# Reading a nanobody interface on a WYL domain-containing protein

A glutamate stands out at this site on a bacterial WYL domain-containing protein, a charged side chain with a greasy leucine and valine for company. Here a script alters a nanobody against that surface, and each design is compared with the best so far, the working design. All structures and binding effects are model predictions, and experiments might tell a different story.

Target: MDRDIRRAIANKRLIELLYESKRRVAEPHDYGIQKGAAKLLVYQVGGESSSRIPGWKHLDVAKIERLVVLDQAFRGSRGAAHRHHKSWDVLFARVE

Starting nanobody: EVQLVESGGGLVQAGGSLRLSCVASGITLYNNLLAWYRQPPGNERDWVATIFHSFILYADSVKGRFTVSRDNAKNTLYLQMNSLEPEDTATYYCWDYARDIWGQGTLVTVSS

Predicted complex (target, then binder):
């Protein structure tokens, strides 16, 4: 899983993931550690969510049950990212 | 220029069926992530389904009742809606993810 997240960010590919038993499709943007937990900042573009999509979601990597990298590309960082790029204790990958 | 045009909406009784079409121009359907969304009256837009290559996802509220399909020769995305319920009443939109382009929508009204 760790390697697939890093590759999807580096190659600007959408991911399909099973999160809390719900399927989501999203752009992976930032991946790292916040307060001792692995987090993934995504822009969700399909699937179930408790809040409106398309939109930003902060996911607990521990709750990701399955992840697949899709062939659909995305353009990269969305420019207003400072409001969605929280301070990271450790940053493993960030989309450019 | 990319355009998406939805059609096939109308008034239908609960338990009925309806097929929506989304005719695309300027893109090929197979190579682009496309989605159906709906906006109930007075509410925000809700996700319905996503299609990319052979990959299809459905919202839980429509799973087993709605089917997405595509005719690449006609460049048309379909939404087959069966066992319709009053809560399915909404304006239905197709969406091209890559270009962030929405169709103008087609209204579906399900009467009790």
């Amino acid at each position: 899983m760790d390697r697939d997240i890093r590759r999807a960010i580096a190659n600007k590919r959408l991911i399909e993931l099973l999160y809390e038993s719900k399927r989501r499709v999203a752009e992976p943007h930032d991946y790292g550690i916040q307060k001792g937990a692995a987090k993934l900042l995504v822009y969700q573009v399909g699937g179930e969510s408790s809040s409106r999509i398309p939109g930003w979601k902060h996911l607990d990597v521990a709750k990701i049950e399955r992840l697949v990298v899709l062939d659909q590309a995305f353009r990269g960082s969305r420019g207003a990212a400072h409001r969605h790029h929280k301070s990271w204790d450790v940053l493993f990958a960030r989309v450019e | 220029e990319v355009q998406l045009v939805e059609s096939g909406g109308g008034l239908v009784q609960a338990g009925g069926s309806l097929r929506l079409s989304c005719v695309a121009s300027g893109i090929t359907l197979y190579n682009n992530l496309l989605a159906w969304y709906r906006q109930p009256p007075g509410n925000e837009r809700d996700w319905v389904a996503t299609i990319f290559h052979s990959f299809i996802l459905y919202a839980d509220s429509v799973k087993g009742r709605f089917t997405v399909s595509r005719d690449n020769a006609k460049n048309t995305l379909y939404l087959q809606m069966n066992s319709l319920e009053p809560e399915d009443t909404a304006t239905y939109y197709c969406w091209d993810y890559a270009r962030d382009i929405w169709g103008q929508g087609t209204l579906v009204t399900v009467s009790s």

Numbering is sequential along each chain, without an antibody scheme. Substitutions are always in the nanobody, whose variable loops are CDR1, CDR2 and CDR3.

## Gln57 and Leu98

Problem: What do glutamine in place of Leu57 and leucine in place of Ala98 do?

Solution: They are predicted to destabilize the complex greatly, leaving no reliable pose. Leu57 in CDR2 rests against target Arg23, while Ala98 in CDR3 only grazes the target. Polar glutamine may suit the arginine's hydrocarbon stem less well, though either substitution could be responsible.

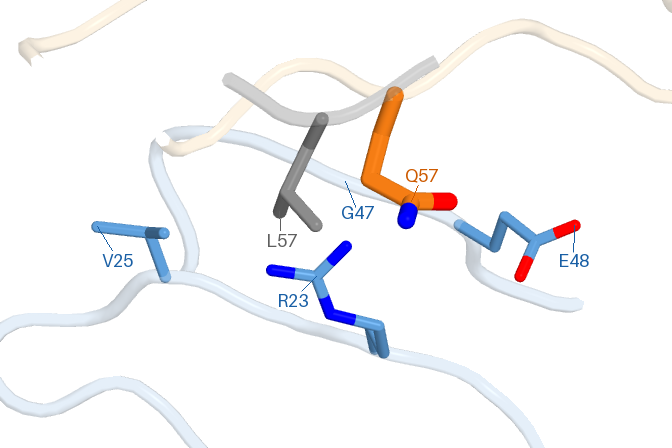
Glutamine in place of Leu57 near target Arg23 and Val25, with the old side chain gray, the new orange and the target blue. Only one of the repeated predictions is pictured each time, with dashes for its possible hydrogen bonds; the description keeps to bonds found in a majority of the models.

## Ser32 and Leu55

Problem: How do serine in place of Asn32 and leucine in place of Phe55 fare?

Solution: The calculation favors them, and they enter the working design. In CDR2, Phe55 lies against target Glu16 and Val25, whereas leucine meets Glu16 and Leu70, perhaps an easier nonpolar fit. Position 32 in CDR1 brushes target Gln72 either way.

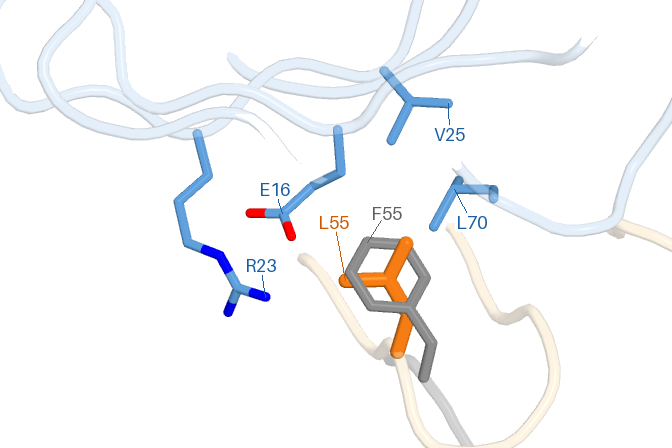
Leucine in place of Phe55 near target Glu16, Val25 and Leu70.

## Gln32 and Leu97

Problem: What follows from glutamine in place of Ser32 and leucine in place of Tyr97?

Solution: The pair is strongly disfavored, and no dependable pose emerges. Tyr97 in CDR3 touches target Leu14, Val45, Gln72 and Phe74 and hydrogen-bonds to Glu27. Leucine has neither ring nor hydroxyl, a likelier cause than the change at peripheral Ser32.

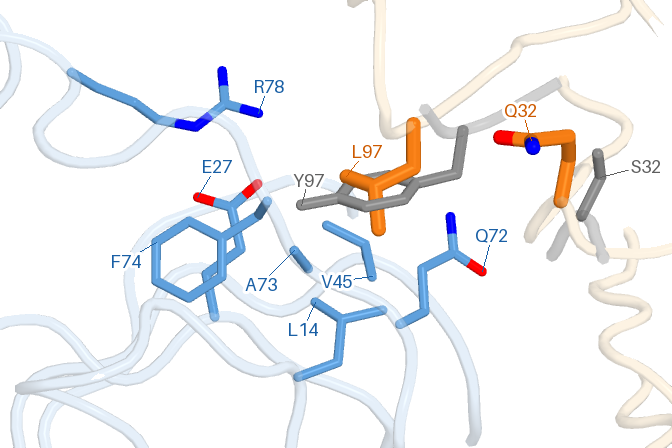
Leucine in place of Tyr97 and glutamine in place of Ser32, with target Leu14, Glu27, Val45 and Gln72.

## Trp57 and Phe95

Problem: What about tryptophan in place of Leu57 and phenylalanine in place of Trp95?

Solution: A large destabilization is predicted, with the placement uncertain. Trp95 in CDR3 covers target Val45 and Pro54. A smaller ring may cover them poorly, or tryptophan at 57 may crowd target Arg23.

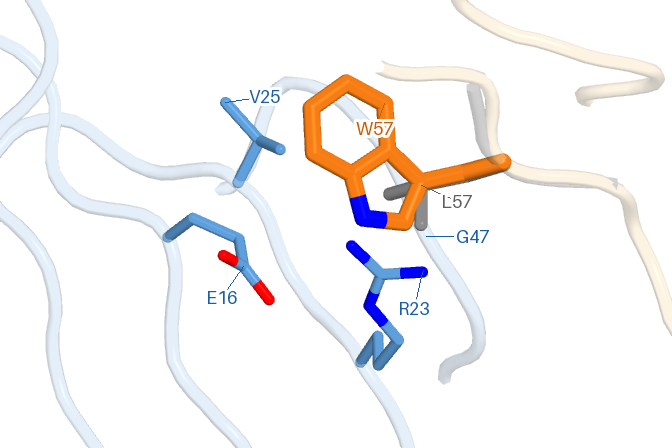
Tryptophan in place of Leu57, laid onto the earlier pose near target Arg23 and Val25.

## Leu52 and Ser99

Problem: Where do leucine in place of Phe52 and serine in place of Arg99 lead?

Solution: They are predicted to stabilize the complex, and both are kept. Phe52 in CDR2 touches target Asp71 and Gln72, leucine only Gln72. Serine removes a CDR3 positive charge that skims target Arg75, possibly easing repulsion. Yet the nanobody's Leu33 and Tyr37 lose hydrogen bonds, so contacts alone do not explain the gain.

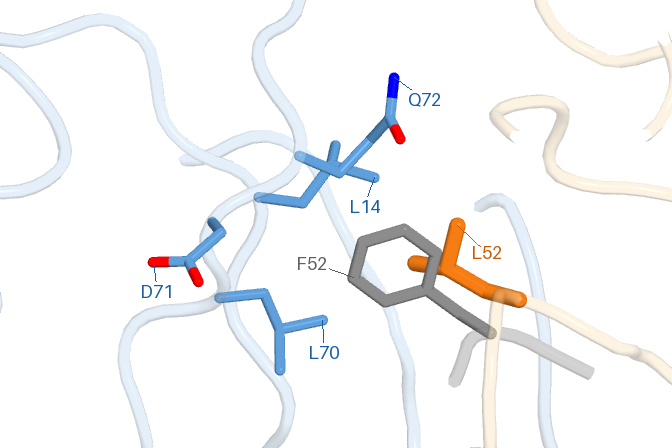
Leucine in place of Phe52 beside target Asp71 and Gln72.

## Ser30 and Thr31

Problem: How does CDR1 take serine in place of Tyr30 and threonine in place of Asn31?

Solution: Predicted stability is about the same, so the working design stands. Position 30 has no lasting contact before or after, and 31 still just reaches target Gln72. The nanobody's Glu44 stops leaning on target Arg52, at no evident net cost.

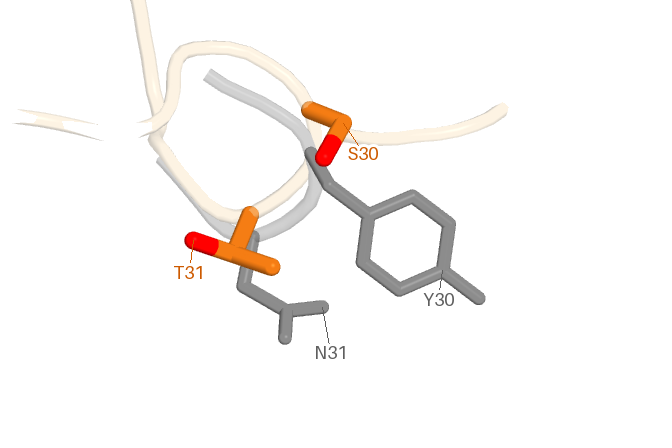
Threonine in place of Asn31 and serine in place of Tyr30, with no target residue close enough to draw.

## Gly57 and Phe97

Problem: What comes of glycine in place of Leu57 and phenylalanine in place of Tyr97?

Solution: The calculation heavily disfavors them and cannot settle on a pose. Glycine has no side chain to lay against target Arg23, and phenylalanine lacks the hydroxyl that bonds to target Glu27. Either loss could matter.

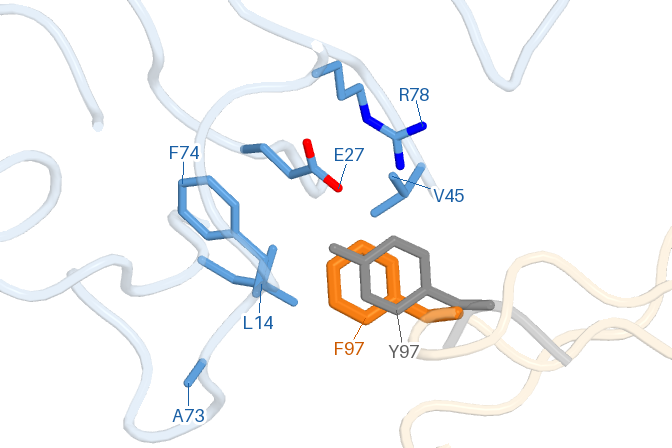
Phenylalanine in place of Tyr97 near target Leu14, Glu27 and Val45.

## Ser28 and Lys53

Problem: What is the effect of serine in place of Thr28 and lysine in place of His53?

Solution: This design is favored and becomes the working design. Position 28 in CDR1 makes no persistent contact. In CDR2, histidine grazes target Gln72 and lysine grazes Asp71, where opposite charges may help. The nanobody's Asp60 also settles against target Glu48, but the cause of the gain remains uncertain.

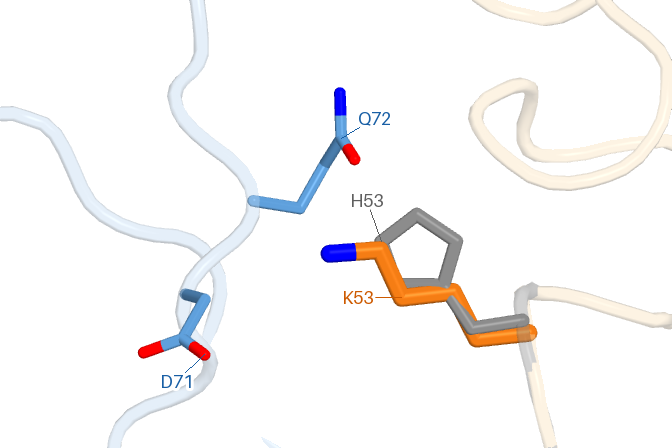
Lysine in place of His53 near target Asp71 and Gln72.

## Asn52 and Trp55

Problem: How does CDR2 respond to asparagine in place of Leu52 and tryptophan in place of Leu55?

Solution: The complex is predicted to be far less stable. Asparagine loosens the contact with target Gln72, while tryptophan exchanges several light contacts for a firmer one with target Leu70. The nanobody's Glu44 and Asp60 lose salt bridges to target Arg52 and Lys22, suggesting a wider disturbance.

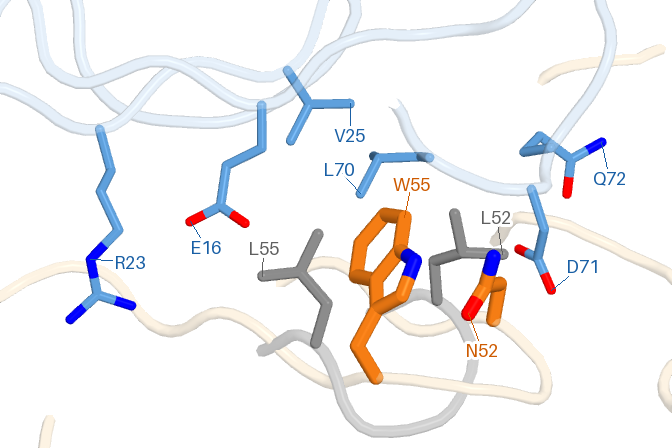
Tryptophan in place of Leu55 and asparagine in place of Leu52, with target Leu70, Asp71 and Gln72.

## Val50 and His97

Problem: What happens with valine in place of Thr50 and histidine in place of Tyr97?

Solution: The calculation disfavors them. Valine in CDR2 presses on target Gly46, which threonine only skims. Histidine keeps the hydrogen bond to target Glu27 and the contacts with Leu14 and Val45, but no longer lies against Glu27. Its shorter reach may be the cost.

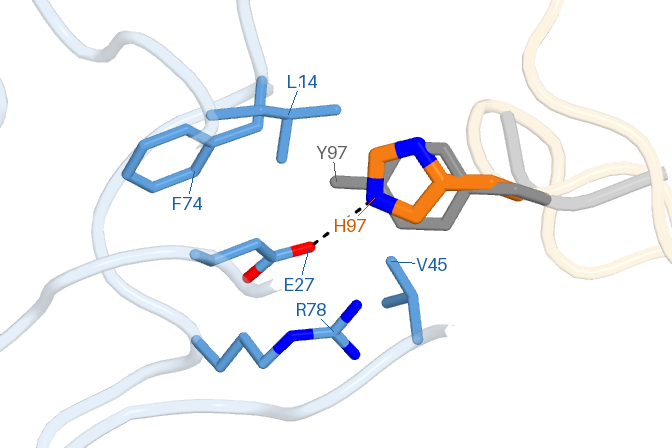
Histidine in place of Tyr97 near target Leu14, Glu27 and Val45.

## His53 and His97

Problem: And histidine in place of Lys53, together with histidine in place of Tyr97?

Solution: This is predicted to destabilize the complex. Position 53 drifts from target Asp71 back to Gln72, and His97 again bonds to Glu27 without nestling against it. New contacts from the nanobody's Asn31 and Trp102 evidently do not compensate.

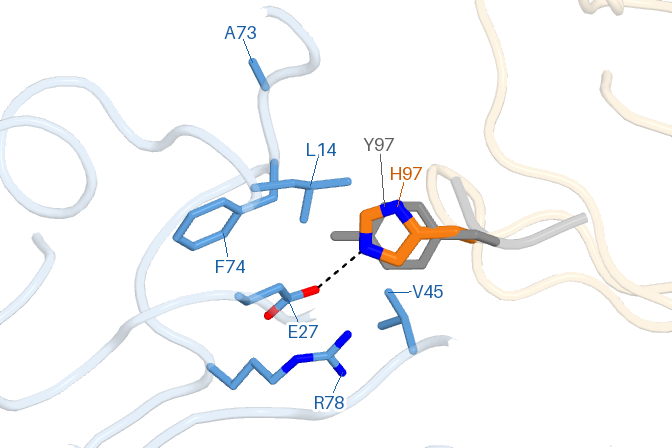
Histidine in place of Tyr97, with target Glu27, Val45 and Phe74.

## Ala53 and Ile95

Problem: What do alanine in place of Lys53 and isoleucine in place of Trp95 bring?

Solution: They are strongly disfavored, with no trustworthy pose. Alanine removes the charge near target Asp71, and isoleucine removes the broad ring over target Val45 and Pro54. The ring makes the closer contact, so it is probably the greater loss.

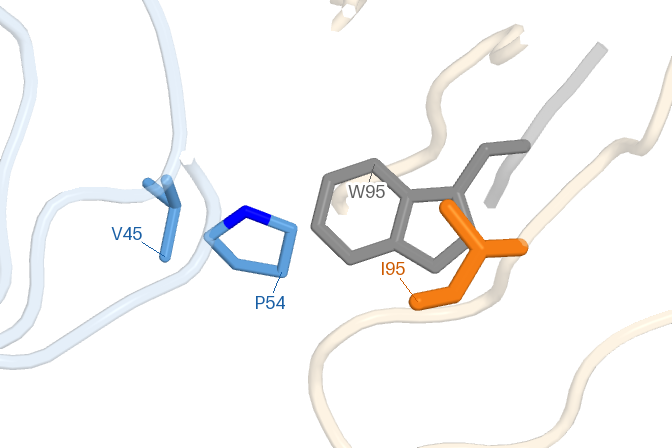
Isoleucine in place of Trp95 beside target Val45 and Pro54.

## Asp52 and Trp58

Problem: How do aspartate in place of Leu52 and tryptophan in place of Tyr58 perform?

Solution: Predicted stability falls sharply. Aspartate only brushes target Leu70 and Gln72, and its charge may be unwelcome near Asp71. Position 58 in CDR2 stays at the fringe of target Glu48 with either ring.

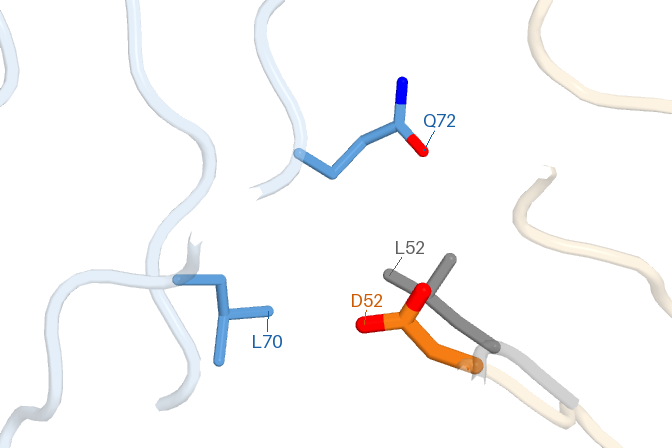
Aspartate in place of Leu52 near target Leu70 and Gln72.

## Tyr52 and His97

Problem: What results from tyrosine in place of Leu52 and histidine in place of Tyr97?

Solution: The calculation disfavors them by a wide margin. Yet Tyr52 adds a hydrogen bond to the backbone of target Gln72, His97 still bonds to Glu27, and the nanobody's Lys53 gains a salt bridge to Asp71. The other His97 designs lose less, which points to Tyr52, though the contacts do not show why.

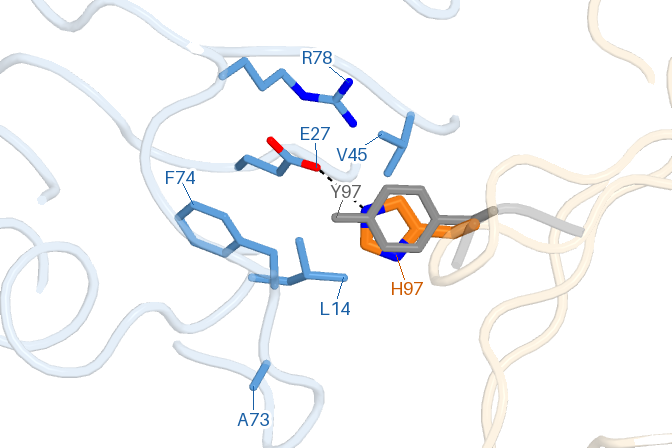
Histidine in place of Tyr97 among target Leu14, Glu27, Val45 and Phe74.

## Ser50 and Met52

Problem: What about serine in place of Thr50 and methionine in place of Leu52?

Solution: These are predicted to destabilize the complex substantially. Serine gives up a faint contact with target Gly47, while methionine keeps Gln72 and adds Leu70. Such small shifts leave the loss unexplained.

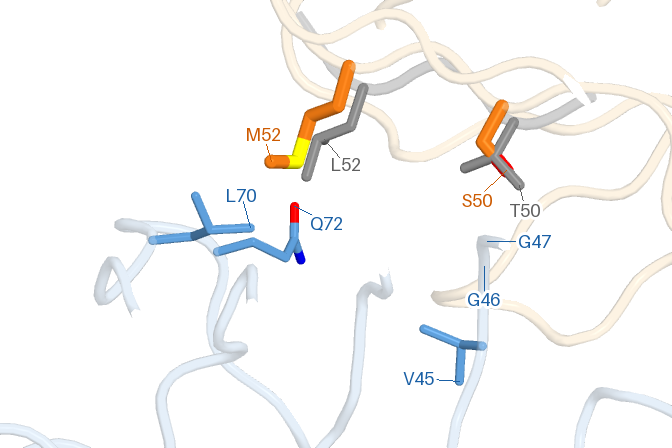
Methionine in place of Leu52 and serine in place of Thr50, with target Gly46, Gly47, Leu70 and Gln72.

## Tyr31 and Phe97

Problem: How do tyrosine in place of Asn31 and phenylalanine in place of Tyr97 fare?

Solution: They are heavily disfavored, and the pose becomes unreliable. Asn31 hardly reaches target Gln72, although a bulky replacement could interfere. Both Phe97 designs now give this result, implicating the missing hydrogen bond to target Glu27.

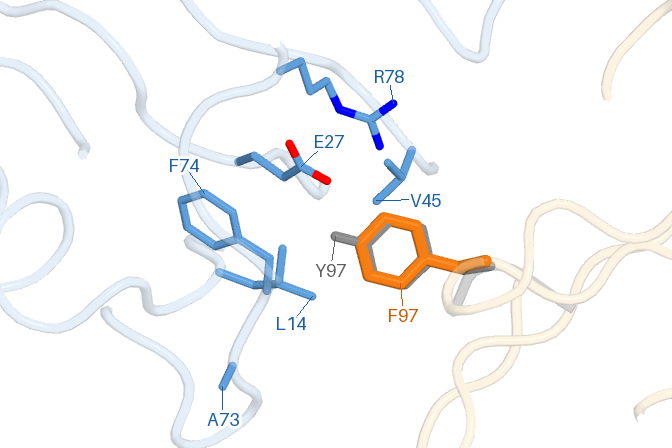
Phenylalanine in place of Tyr97, with target Leu14, Glu27 and Val45.

## Asp33 and Phe57

Problem: What follows from aspartate in place of Leu33 and phenylalanine in place of Leu57?

Solution: The design is disfavored, and it adopts a different pose. Leu33 in CDR1 skims target Leu14, Val25 and Val45, whereas aspartate bonds to Tyr43 and forms a salt bridge with Arg78. Position 57 leaves target Arg23 for Leu14 and Val45. These contacts belong to another arrangement, so they say little about the original fit.

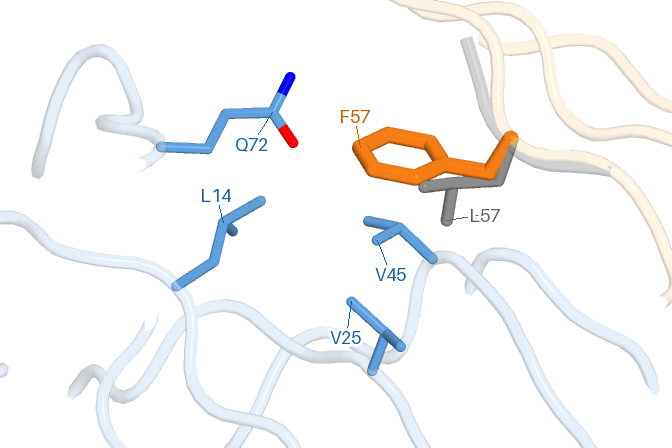
Phenylalanine in place of Leu57 near target Leu14 and Val45, with the old binder laid onto the new pose.

## Leu31 and Met55

Problem: What do leucine in place of Asn31 and methionine in place of Leu55 do?

Solution: The calculation sees little difference, and neither is kept. Position 31 still grazes target Gln72. Methionine lies more firmly on target Glu16 and Val25 than leucine does, without a net benefit.

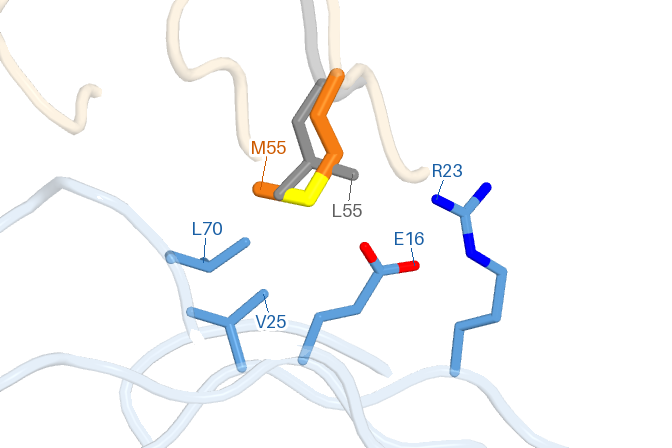
Methionine in place of Leu55 near target Glu16 and Val25.

## Val95 and Leu97

Problem: How does CDR3 take valine in place of Trp95 and leucine in place of Tyr97?

Solution: A severe destabilization is predicted, with no credible pose. Both rings that meet target Val45 are gone, along with the hydroxyl for Glu27. Nonpolar character alone seems insufficient here.

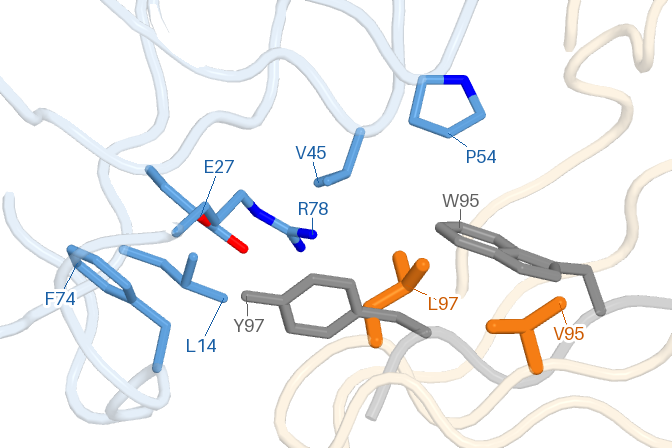
Leucine in place of Tyr97 and valine in place of Trp95, with target Glu27, Val45 and Pro54.

## The resulting nanobody

The best design carries Ser28, Ser32, Leu52, Lys53, Leu55 and Ser99. The calculation favors it greatly over the start and is confident of its interface.

Final nanobody: EVQLVESGGGLVQAGGSLRLSCVASGISLYNSLLAWYRQPPGNERDWVATILKSLILYADSVKGRFTVSRDNAKNTLYLQMNSLEPEDTATYYCWDYASDIWGQGTLVTVSS

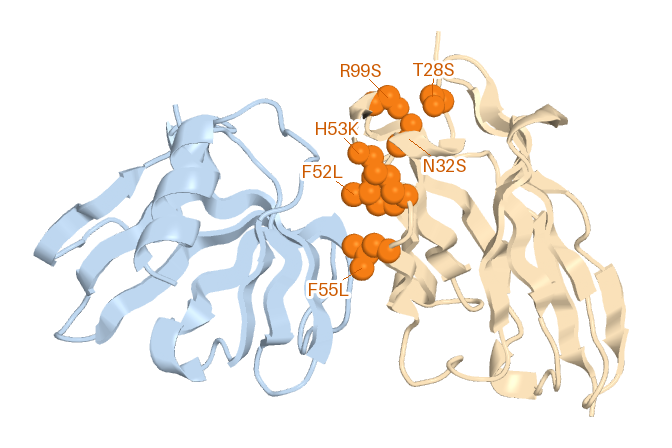
The whole final complex, with the target pale blue, the binder pale orange and the side chains that differ from the start as orange spheres.

## What this target wants

The predictions favor two aromatic anchors in CDR3: tryptophan at 95 over target Val45 and Pro54, and tyrosine at 97, covering Leu14 and Val45 while hydrogen-bonding to Glu27. In CDR2 they favor leucine at 57 against target Arg23 and leucine at 52 against Gln72. Lysine at 53 and leucine or methionine at 55 suit the edge, while positions 30 and 31 tolerate some variety. Because substitutions come in pairs, each preference is an inference.

The framework, never varied here, supplies the rest of the modelled interface. Its Tyr37 and Trp47 rest on the target stretch from Gly46 to Pro54, its Glu44 and Asp46 pair with target Arg52, and its Asp60 pairs with target Lys22.

The predictions argue against shrinking either anchor, removing the hydroxyl of Tyr97, or replacing Leu52 or Leu57, even when a replacement offers extra contacts.